# A helical minibinder against a cyclic nucleotide-binding domain protein

The target is a cyclic nucleotide-binding domain-containing protein from Rhodobacterales, and the binder is an 85-residue minibinder.

Target sequence: MKSKKDINIWDPNEIVYKAGDKSVSAYLVLDGSAEIISADGVKLNSFGPNELFGEASLVLKSDRTVSVVAGPTGLSAKVISSANLRKRLQKDVFLSALVRKLETRLITANQKIDALSQKTKKSK

Starting design: SISKEEREEQKKELKSLLKELKTLAKILEKSSKEEAKEVASIQIEKIDKILEIVDKDEGGYFLEPLIELNKIITKMKKVALKKIN

Predicted structure:
């Protein structure tokens, strides 16, 4: 991972963070992709340019609940600090509450995905 | 595999989640304009399609609907976060 000012660059398939890691920032994708993987290894989503990731754990003040890996062409992203995100969320209490509800429902969905994945896997 | 009771509980939990998300998507749609409103409307339509799949219950696991739901929630979240900025 290379860093210059508030932009981070990852090589193809480089781990950005793992589930269980402490959360310090969110990221706005500038180029490439961020591949979202559940705690149990299920591919959940892929984010491209102008999409935000890593905000869930900052919004909920929790450790990372999913892993993120740079895509096959790499990833560059703008770093969004936890302080900056919190300042934005404080500007609109109603929308911030809505975002928190969406984040908790996302975690619920991911947990159900993992539970199903474990029932169908025998080699783990 | 899973028991009939286990499958009915999975369906009940999934439908409850989908109905709640539909409510949140309608709130976003109503409070949004232009492109953001359209994005919210599309998520409502996708939620309804998943509800149909769950109601038909043609067998199999609900894994694919749950993965699609991850993408739906992500789109709704993007709309909400953009409105804060």
């Amino acid at each position: 991972m290379k860093s210059k000012k508030d932009i981070n660059i990852w090589d193809p398939n480089e781990i950005v963070y793992k589930a269980g890691d402490k959360s310090v920032s969110a990221y706005l994708v500038l180029d490439g992709s961020a591949e979202i993987i559940s705690a149990d290894g299920v591919k959940l989503n892929s984010f491209g340019p102008n999409e935000l990731f890593g905000e869930a754990s900052l919004v909920l003040k929790s450790d990372r609940t999913v892993s993120v890996v740079a895509g096959p062409t790499g990833l560059s992203a703008k770093v969004i600090s936890s302080a900056n995100l919190r300042k934005r969320l404080q500007k609109d209490v109603f929308l911030s509450a809505l975002v928190r509800k969406l984040e908790t429902r996302l975690i619920t969905a991911n947990q159900k995905i993992d539970a199903l994945s474990q029932k169908t896997k025998k080699s783990k | 595999s899973i028991s009939k009771e286990e499958r009915e509980e999975q369906k009940k939990e999934l439908k409850s989640l989908l109905k709640e998300l539909k409510t949140l998507a309608k709130i976003l749609e109503k409070s949004s304009k232009e492109e953001a409103k359209e994005v919210a409307s599309i998520q409502i339509e996708k939620i309804d399609k998943i509800l149909e799949i769950v109601d038909k219950d043609e067998g199999g696991y609900f894994l694919e609907p749950l993965i699609e739901l991850n993408k739906i929630i992500t789109k709704m979240k993007k709309v909400a976060l953009k409105k804060i900025n």

All structures and outcomes here come from computation, and none has been measured experimentally.

The binder lays its first and third helices against a helical stretch near the target's C-terminus. Leu24, Leu28, Leu66, Ile73 and Ile84 meet a nonpolar surface that includes target Leu95, Leu98, Leu102, Leu106 and Ile113. Glu6, Glu13 and Glu20 pair with target Lys119, Lys112 and Arg105 respectively, and Lys77 pairs with target Glu55 and Glu103.

Each mutant is made from, and compared with, the incumbent, the best design so far. Residues belong to the binder unless marked as the target's.

## 1. Glu20→Gln, Ile27→Glu, Leu63→Glu

For this mutant, the predicted affinity holds steady. Gln20 replaces the salt bridge to target Arg105 with a hydrogen bond. Glu27 loses the packing on target Phe94, and Glu63 only grazes target Ile113. New contacts may compensate: Leu17 meets target Ala109, and Lys78 pairs with target Glu51. The starting design remains the incumbent.

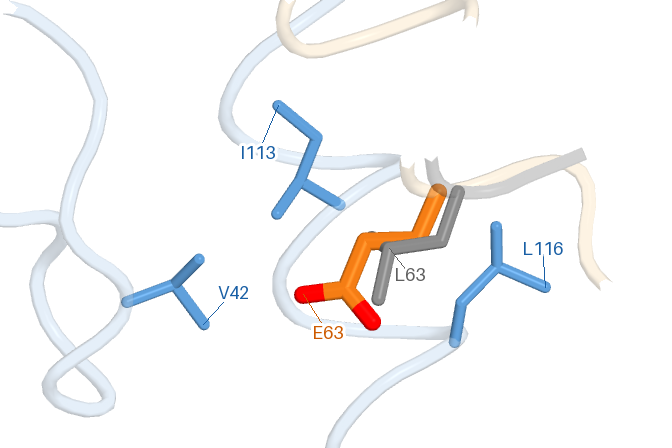
Leu63→Glu beside target Val42, Ile113 and Leu116, with the old side chain gray, the new one orange and target residues blue. Only one of the repeated predictions is pictured each time, with dashes for its possible hydrogen bonds; a bond that most other predictions lack is treated as absent in the text.

## 2. Thr74→Val, Ile84→Glu, Asn85→Trp

If these substitutions are made, binding is expected to be poorer. Val74 keeps threonine's contact with target Phe47, and Trp85 reaches target Leu28, Leu52 and Ile80. Glu84, however, gives up packing on target Arg88, Leu89 and Leu95, leaving a backbone hydrogen bond to that arginine. Placing a charge at this largely nonpolar patch plausibly costs more than the tryptophan recovers. The mutant is dropped.

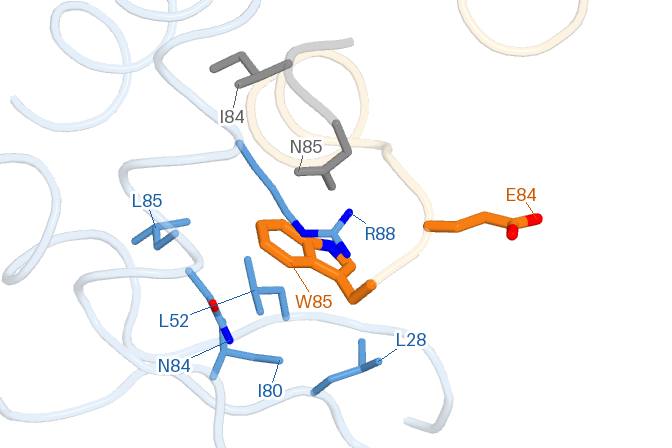
Asn85→Trp and Ile84→Glu, with the old binder laid onto the new pose, near target Leu28, Leu52, Ile80, Leu85 and Arg88.

## 3. Leu17→Ala, Tyr61→Glu

Relative to the incumbent, this pair is predicted to bind about the same. Ala17 no longer reaches target Arg105, and Glu61 merely brushes target Thr120, where the tyrosine rested. Neither original contact seems essential, although the Lys78 bridge to target Glu51 reappears and may mask a cost. The incumbent stays.

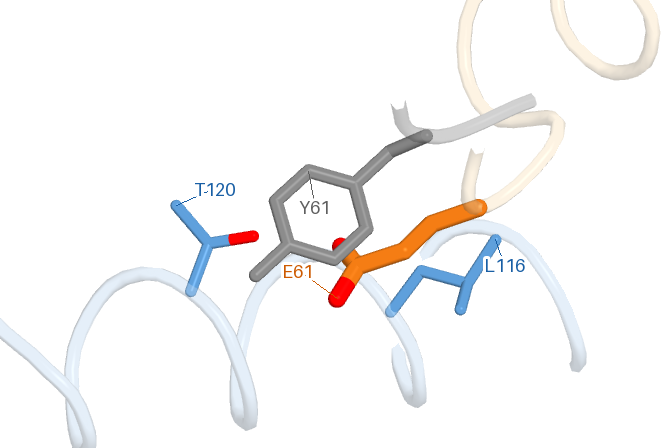
Tyr61→Glu near target Leu116 and Thr120.

## 4. Leu28→Gln, Lys77→Phe

Here the predicted affinity declines sharply. The mutant cannot be placed reliably, so only the former contacts offer clues. Glutamine puts a polar group where Leu28 lay against target Leu98, and phenylalanine cannot replace the salt bridges to target Glu55 and Glu103. Either change could be responsible, and both are discarded.

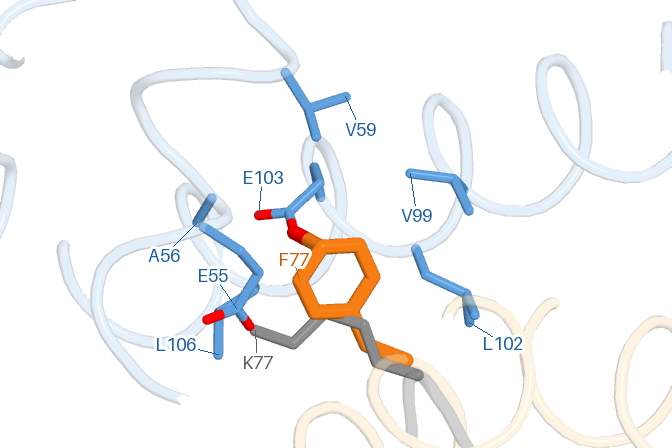
Lys77→Phe among target Glu55, Val99, Leu102, Glu103 and Leu106.

## 5. Glu13→Asp, Glu20→Arg, Phe62→Asn

With these substitutions, predicted binding is probably poorer, though the result is uncertain. The shorter Asp13 loses the salt bridge to target Lys112, while position 62 only skims target Leu116 before and after. Arg20 brings a positive charge close to target Arg105, turning attraction into likely repulsion. None is kept.

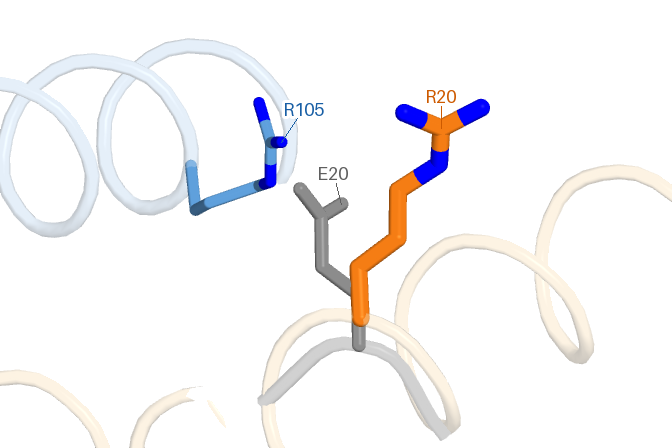
Glu20→Arg beside target Arg105.

## 6. Glu20→Asn, Ile73→Trp, Ile84→Val

Compared with the incumbent, this mutant is predicted to bind far worse. No dependable model of the complex emerges. Ile73 normally fits against target Leu102, Arg105 and Leu106, where tryptophan may be too bulky. Asn20 also removes a charge and Val84 trims a packing side chain, so the cause is unresolved. The incumbent stands.

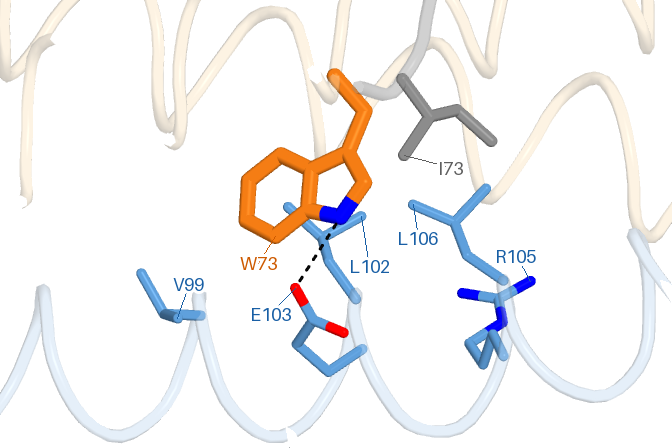
Ile73→Trp among target Val99, Leu102, Glu103, Arg105 and Leu106.

## 7. Lys77→His, Ile84→Trp

For this pair, the computed affinity falls steeply, and the binder's position becomes uncertain. Histidine is shorter than lysine and mostly neutral, a poor partner for target Glu55 and Glu103. Tryptophan may also crowd the isoleucine's site by target Leu89 and Leu95. The pair is rejected, and its resemblance to mutant 4 suggests that Lys77 matters.

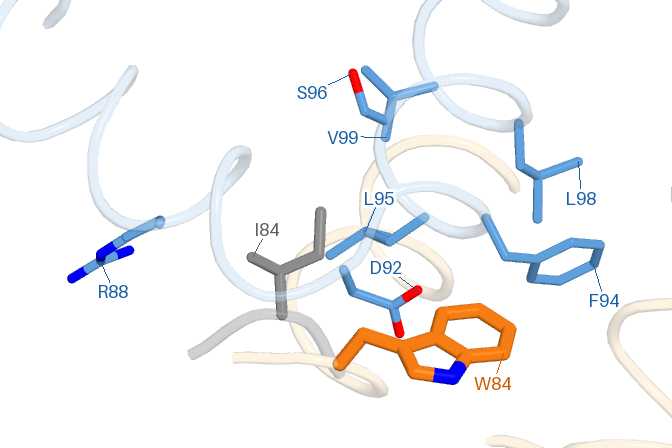
Lys77→His is paired with Ile84→Trp, the latter drawn near target Arg88, Asp92, Phe94, Leu95 and Val99.

## 8. Glu20→Gln, Leu66→Met, Ile67→Ala

If all three are made, binding is expected to be much poorer. The model finds no convincing arrangement. Gln20 was tolerated in mutant 1, so suspicion falls on Leu66 and Ile67, which both covered target Ile113. A flexible methionine next to a small alanine may leave that patch poorly filled. Nothing is carried forward.

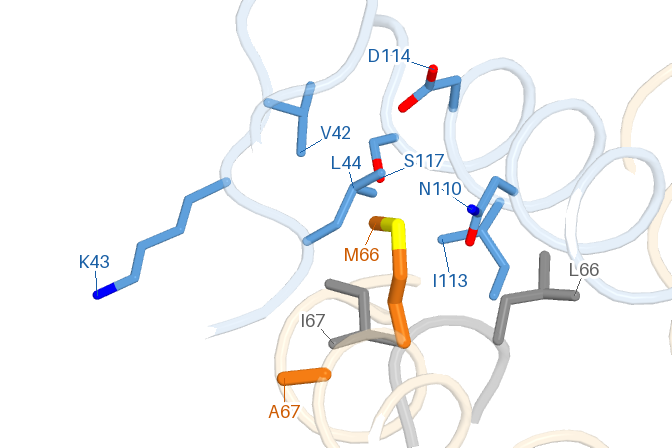
Leu66→Met and Ile67→Ala near target Val42, Leu44, Asn110 and Ile113.

## 9. Glu13→Asp, Glu20→Asp

Relative to the incumbent, this pair is predicted to bind better. Asp20 keeps the salt bridge to target Arg105 with a shorter, less flexible side chain, while Asp13 loses the one to target Lys112. Lys78 pairs with target Glu51, but it also did so in unimproved mutants, so the contacts do not fully explain the gain. Mutant 5 shared Asp13, and the contrast is consistent with a preference for an acid at position 20. This becomes the incumbent.

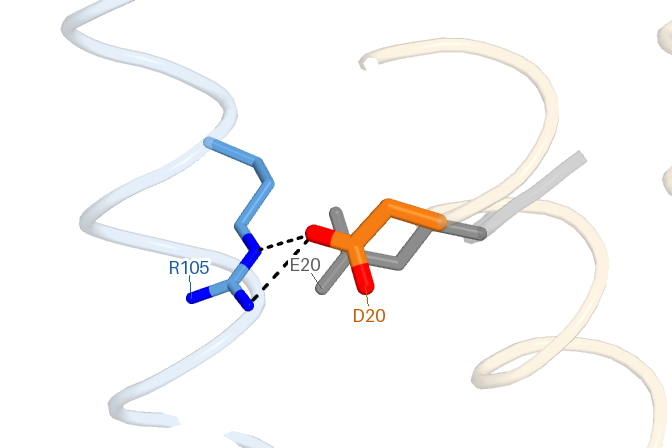
Glu20→Asp beside target Arg105.

## 10. Asp13→Glu, Asp20→Phe, Lys78→Arg

For this mutant, the predicted affinity drops markedly. Glu13 restores the bridge to target Lys112, and Arg78 preserves the one to target Glu51. Phe20 abandons the charge pairing with target Arg105 to lie against target Lys101, while Leu21 and Leu24 lose packing nearby. Disruption around position 20 is the likeliest explanation. Mutant 9 remains the incumbent.

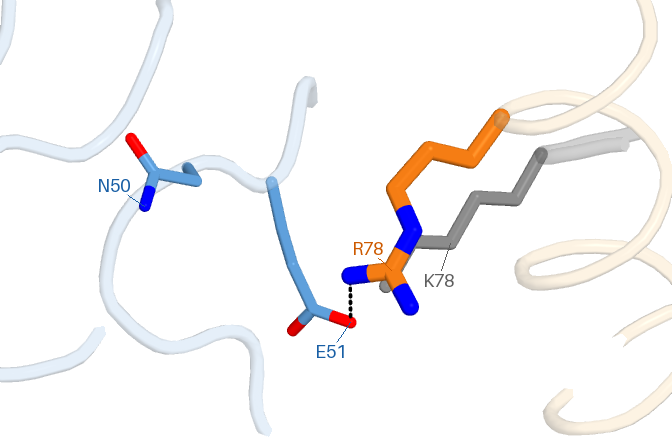
Lys78→Arg near target Asn50 and Glu51.

## 11. Gln10→Val, Leu66→Arg

With these two substitutions, binding is expected to be far poorer, and no reliable complex forms in the model. Gln10 made only glancing contact with target Leu116, whereas Leu66 packed on target Lys112 and Ile113. An arginine there would face both a like charge and a nonpolar side chain, making it the stronger suspect. Both are discarded.

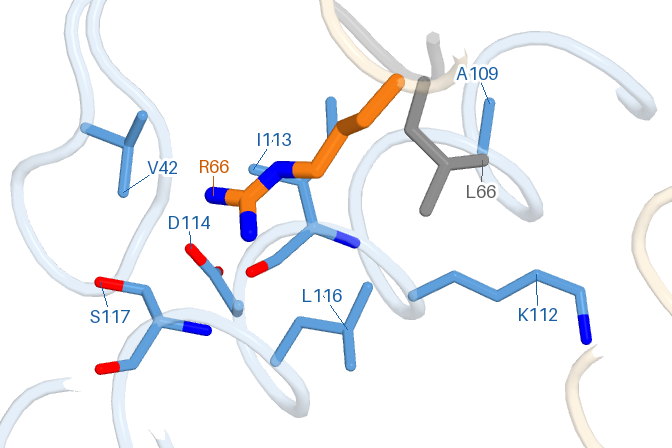
Leu66→Arg, with the mutant laid onto the earlier design's pose, near target Ala109, Lys112, Ile113 and Leu116.

## 12. Tyr61→Lys, Leu63→Met

Against the incumbent, this pair is predicted to bind better. Lys61 gives up the tyrosine's packing on target Thr120 and its hydrogen bond to target Ser123. Met63 retains contact with target Ile113 and Leu116 and extends to target Ser117. Its longer reach may suit this stretch of helix, although the two effects are not separated. Both enter the new incumbent.

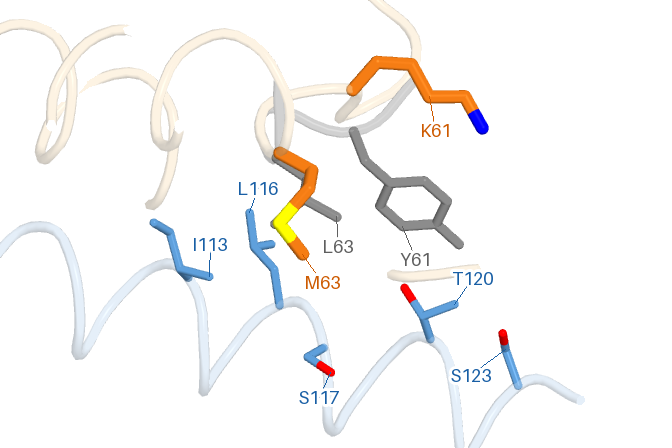
Leu63→Met and Tyr61→Lys along target Ile113, Leu116, Ser117, Thr120 and Ser123.

## 13. Ile67→Leu, Thr74→Asp, Lys83→Leu

For this mutant, the predicted affinity improves. Leu67 packs on target Ile113, which the isoleucine only grazes in mutant 12. Leu83 offers target Leu95 a fully nonpolar partner in place of lysine. Asp74 stays on target Phe47 but sits near the like charge of target Glu51. Better hydrophobic packing plausibly outweighs that repulsion, and all three pass into the new incumbent.

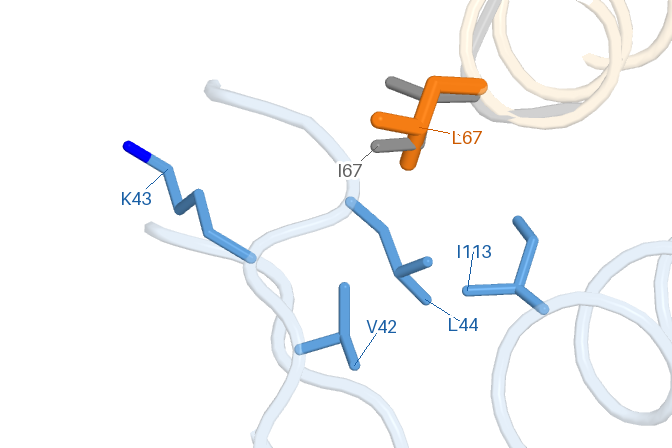
Ile67→Leu near target Val42, Lys43, Leu44 and Ile113.

## 14. Ile84→Leu, Asn85→Gln

If this pair is introduced, binding is expected to be comparable. Leu84 keeps contact with target Leu89, Asp92 and Leu95 but lets go of target Arg88, which Gln85 now touches. The site appears to accept an aliphatic side chain of equal size. The incumbent is unchanged.

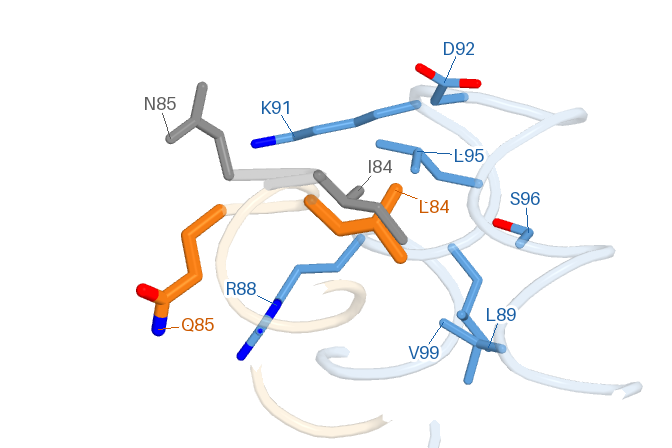
Ile84→Leu and Asn85→Gln near target Arg88, Leu89, Asp92 and Leu95.

## 15. Gln10→Leu, Ala80→Ile

Relative to the incumbent, this mutant is predicted to bind worse. Both larger nonpolar groups make contacts: Leu10 with target Lys112 and Leu116, and Ile80 with target Leu95, Leu98 and Val99. Yet Leu17 loses target Lys112 and Leu67 loses target Ile113. The added bulk may shift the helices, though the contacts give no clear cause. The pair is dropped.

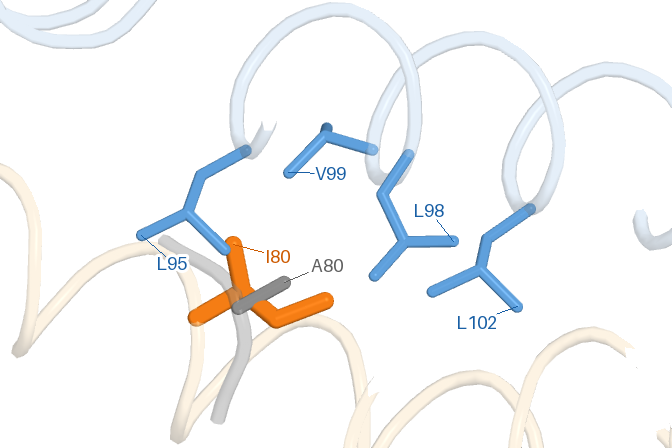
Ala80→Ile among target Leu95, Leu98, Val99 and Leu102.

## 16. Asp74→Thr, Asn85→Gln

Here the computed affinity holds steady. Thr74 keeps contact with target Phe47 and removes the like charge near target Glu51, while Gln85 rests on target Arg88. Asn70 regains a hydrogen bond to target Asn45. The level result suggests that Asp74 neither drives the gain in mutant 13 nor costs much. That mutant remains the incumbent.

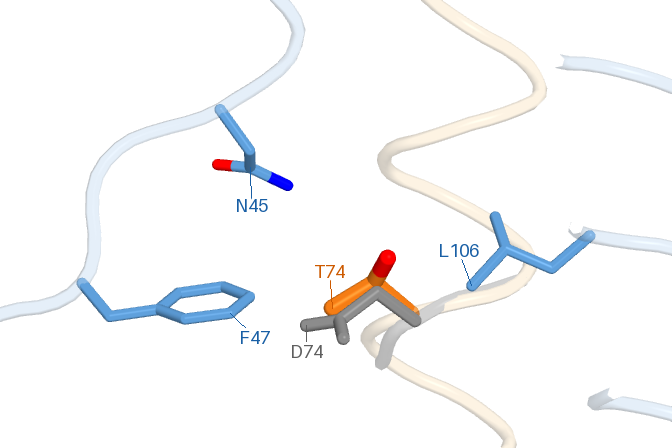
Asp74→Thr near target Asn45, Phe47 and Leu106.

## 17. Ser1→His, Leu24→Val, Lys56→Pro

With these substitutions, binding is expected to be poorer. Positions 1 and 56 make no lasting target contact before or after. The shorter Val24 keeps target Lys101 and Leu102 but loses target Leu98 and Arg105. That thinner packing may explain the decline, although proline could also disturb the binder's second helix. None is retained.

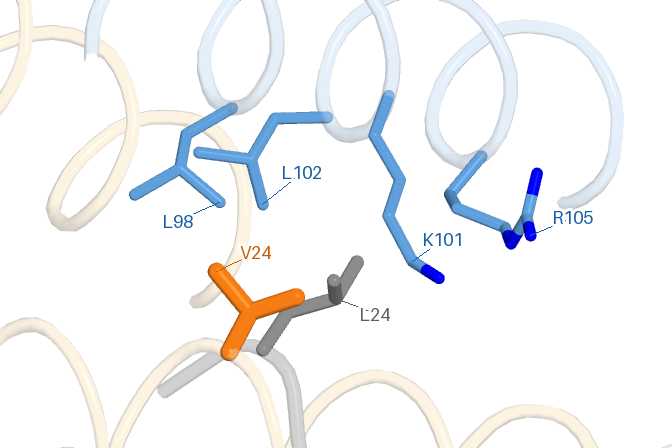
Leu24→Val among target Leu98, Lys101, Leu102 and Arg105.

## 18. Asp20→Gln, Phe62→Val

Compared with the incumbent, this pair is predicted to bind worse. Val62 gains packing on target Leu116, but Gln20 reduces the salt bridge with target Arg105 to a hydrogen bond, and Leu24 loses contact with that arginine. Since glutamine was tolerated in place of glutamate in mutant 1, the decline may reflect a particular advantage of aspartate. The pair is not kept.

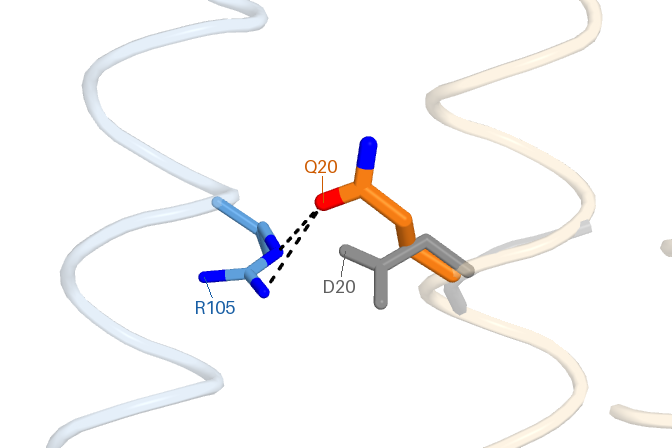
Asp20→Gln beside target Arg105.

## The final design

Mutant 13 is the best design overall. It carries Glu13→Asp, Glu20→Asp, Tyr61→Lys, Leu63→Met, Ile67→Leu, Thr74→Asp and Lys83→Leu. Its interface is modelled with confidence, and it is predicted to bind far better than the starting design.

Final sequence: SISKEEREEQKKDLKSLLKDLKTLAKILEKSSKEEAKEVASIQIEKIDKILEIVDKDEGGKFMEPLLELNKIIDKMKKVALKLIN

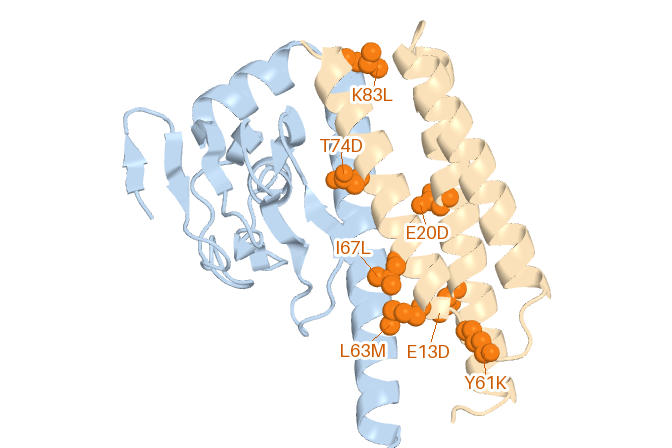
The final complex, with the target pale blue, the binder pale orange and side chains that differ from the start as orange spheres.

## What this target wants from a binder

The predictions favor medium-sized nonpolar side chains along the target's helical surface. Leu24 and Ile73 flank target Leu102, and Leu28 meets target Leu98. Met63, Leu66 and Leu67 surround target Ile113, while Leu83 and an isoleucine or leucine at 84 cover target Leu95.

They also favor complementary charges beside this packing: an acid at position 20, preferably aspartate, for target Arg105, and Lys77 for target Glu55 and Glu103. Lys78 pairs with target Glu51 in the best design, while positions 61, 74 and 85 appear more permissive.

Because the substitutions came in groups, the cautions are inferences. The predictions argue against arginine or phenylalanine at 20, replacing Lys77, a charge at 66 or 84, and tryptophan at 73 or 84. Smaller side chains at 24 or 67 and extra bulk at 10 and 80 together also accompany weaker predicted binding.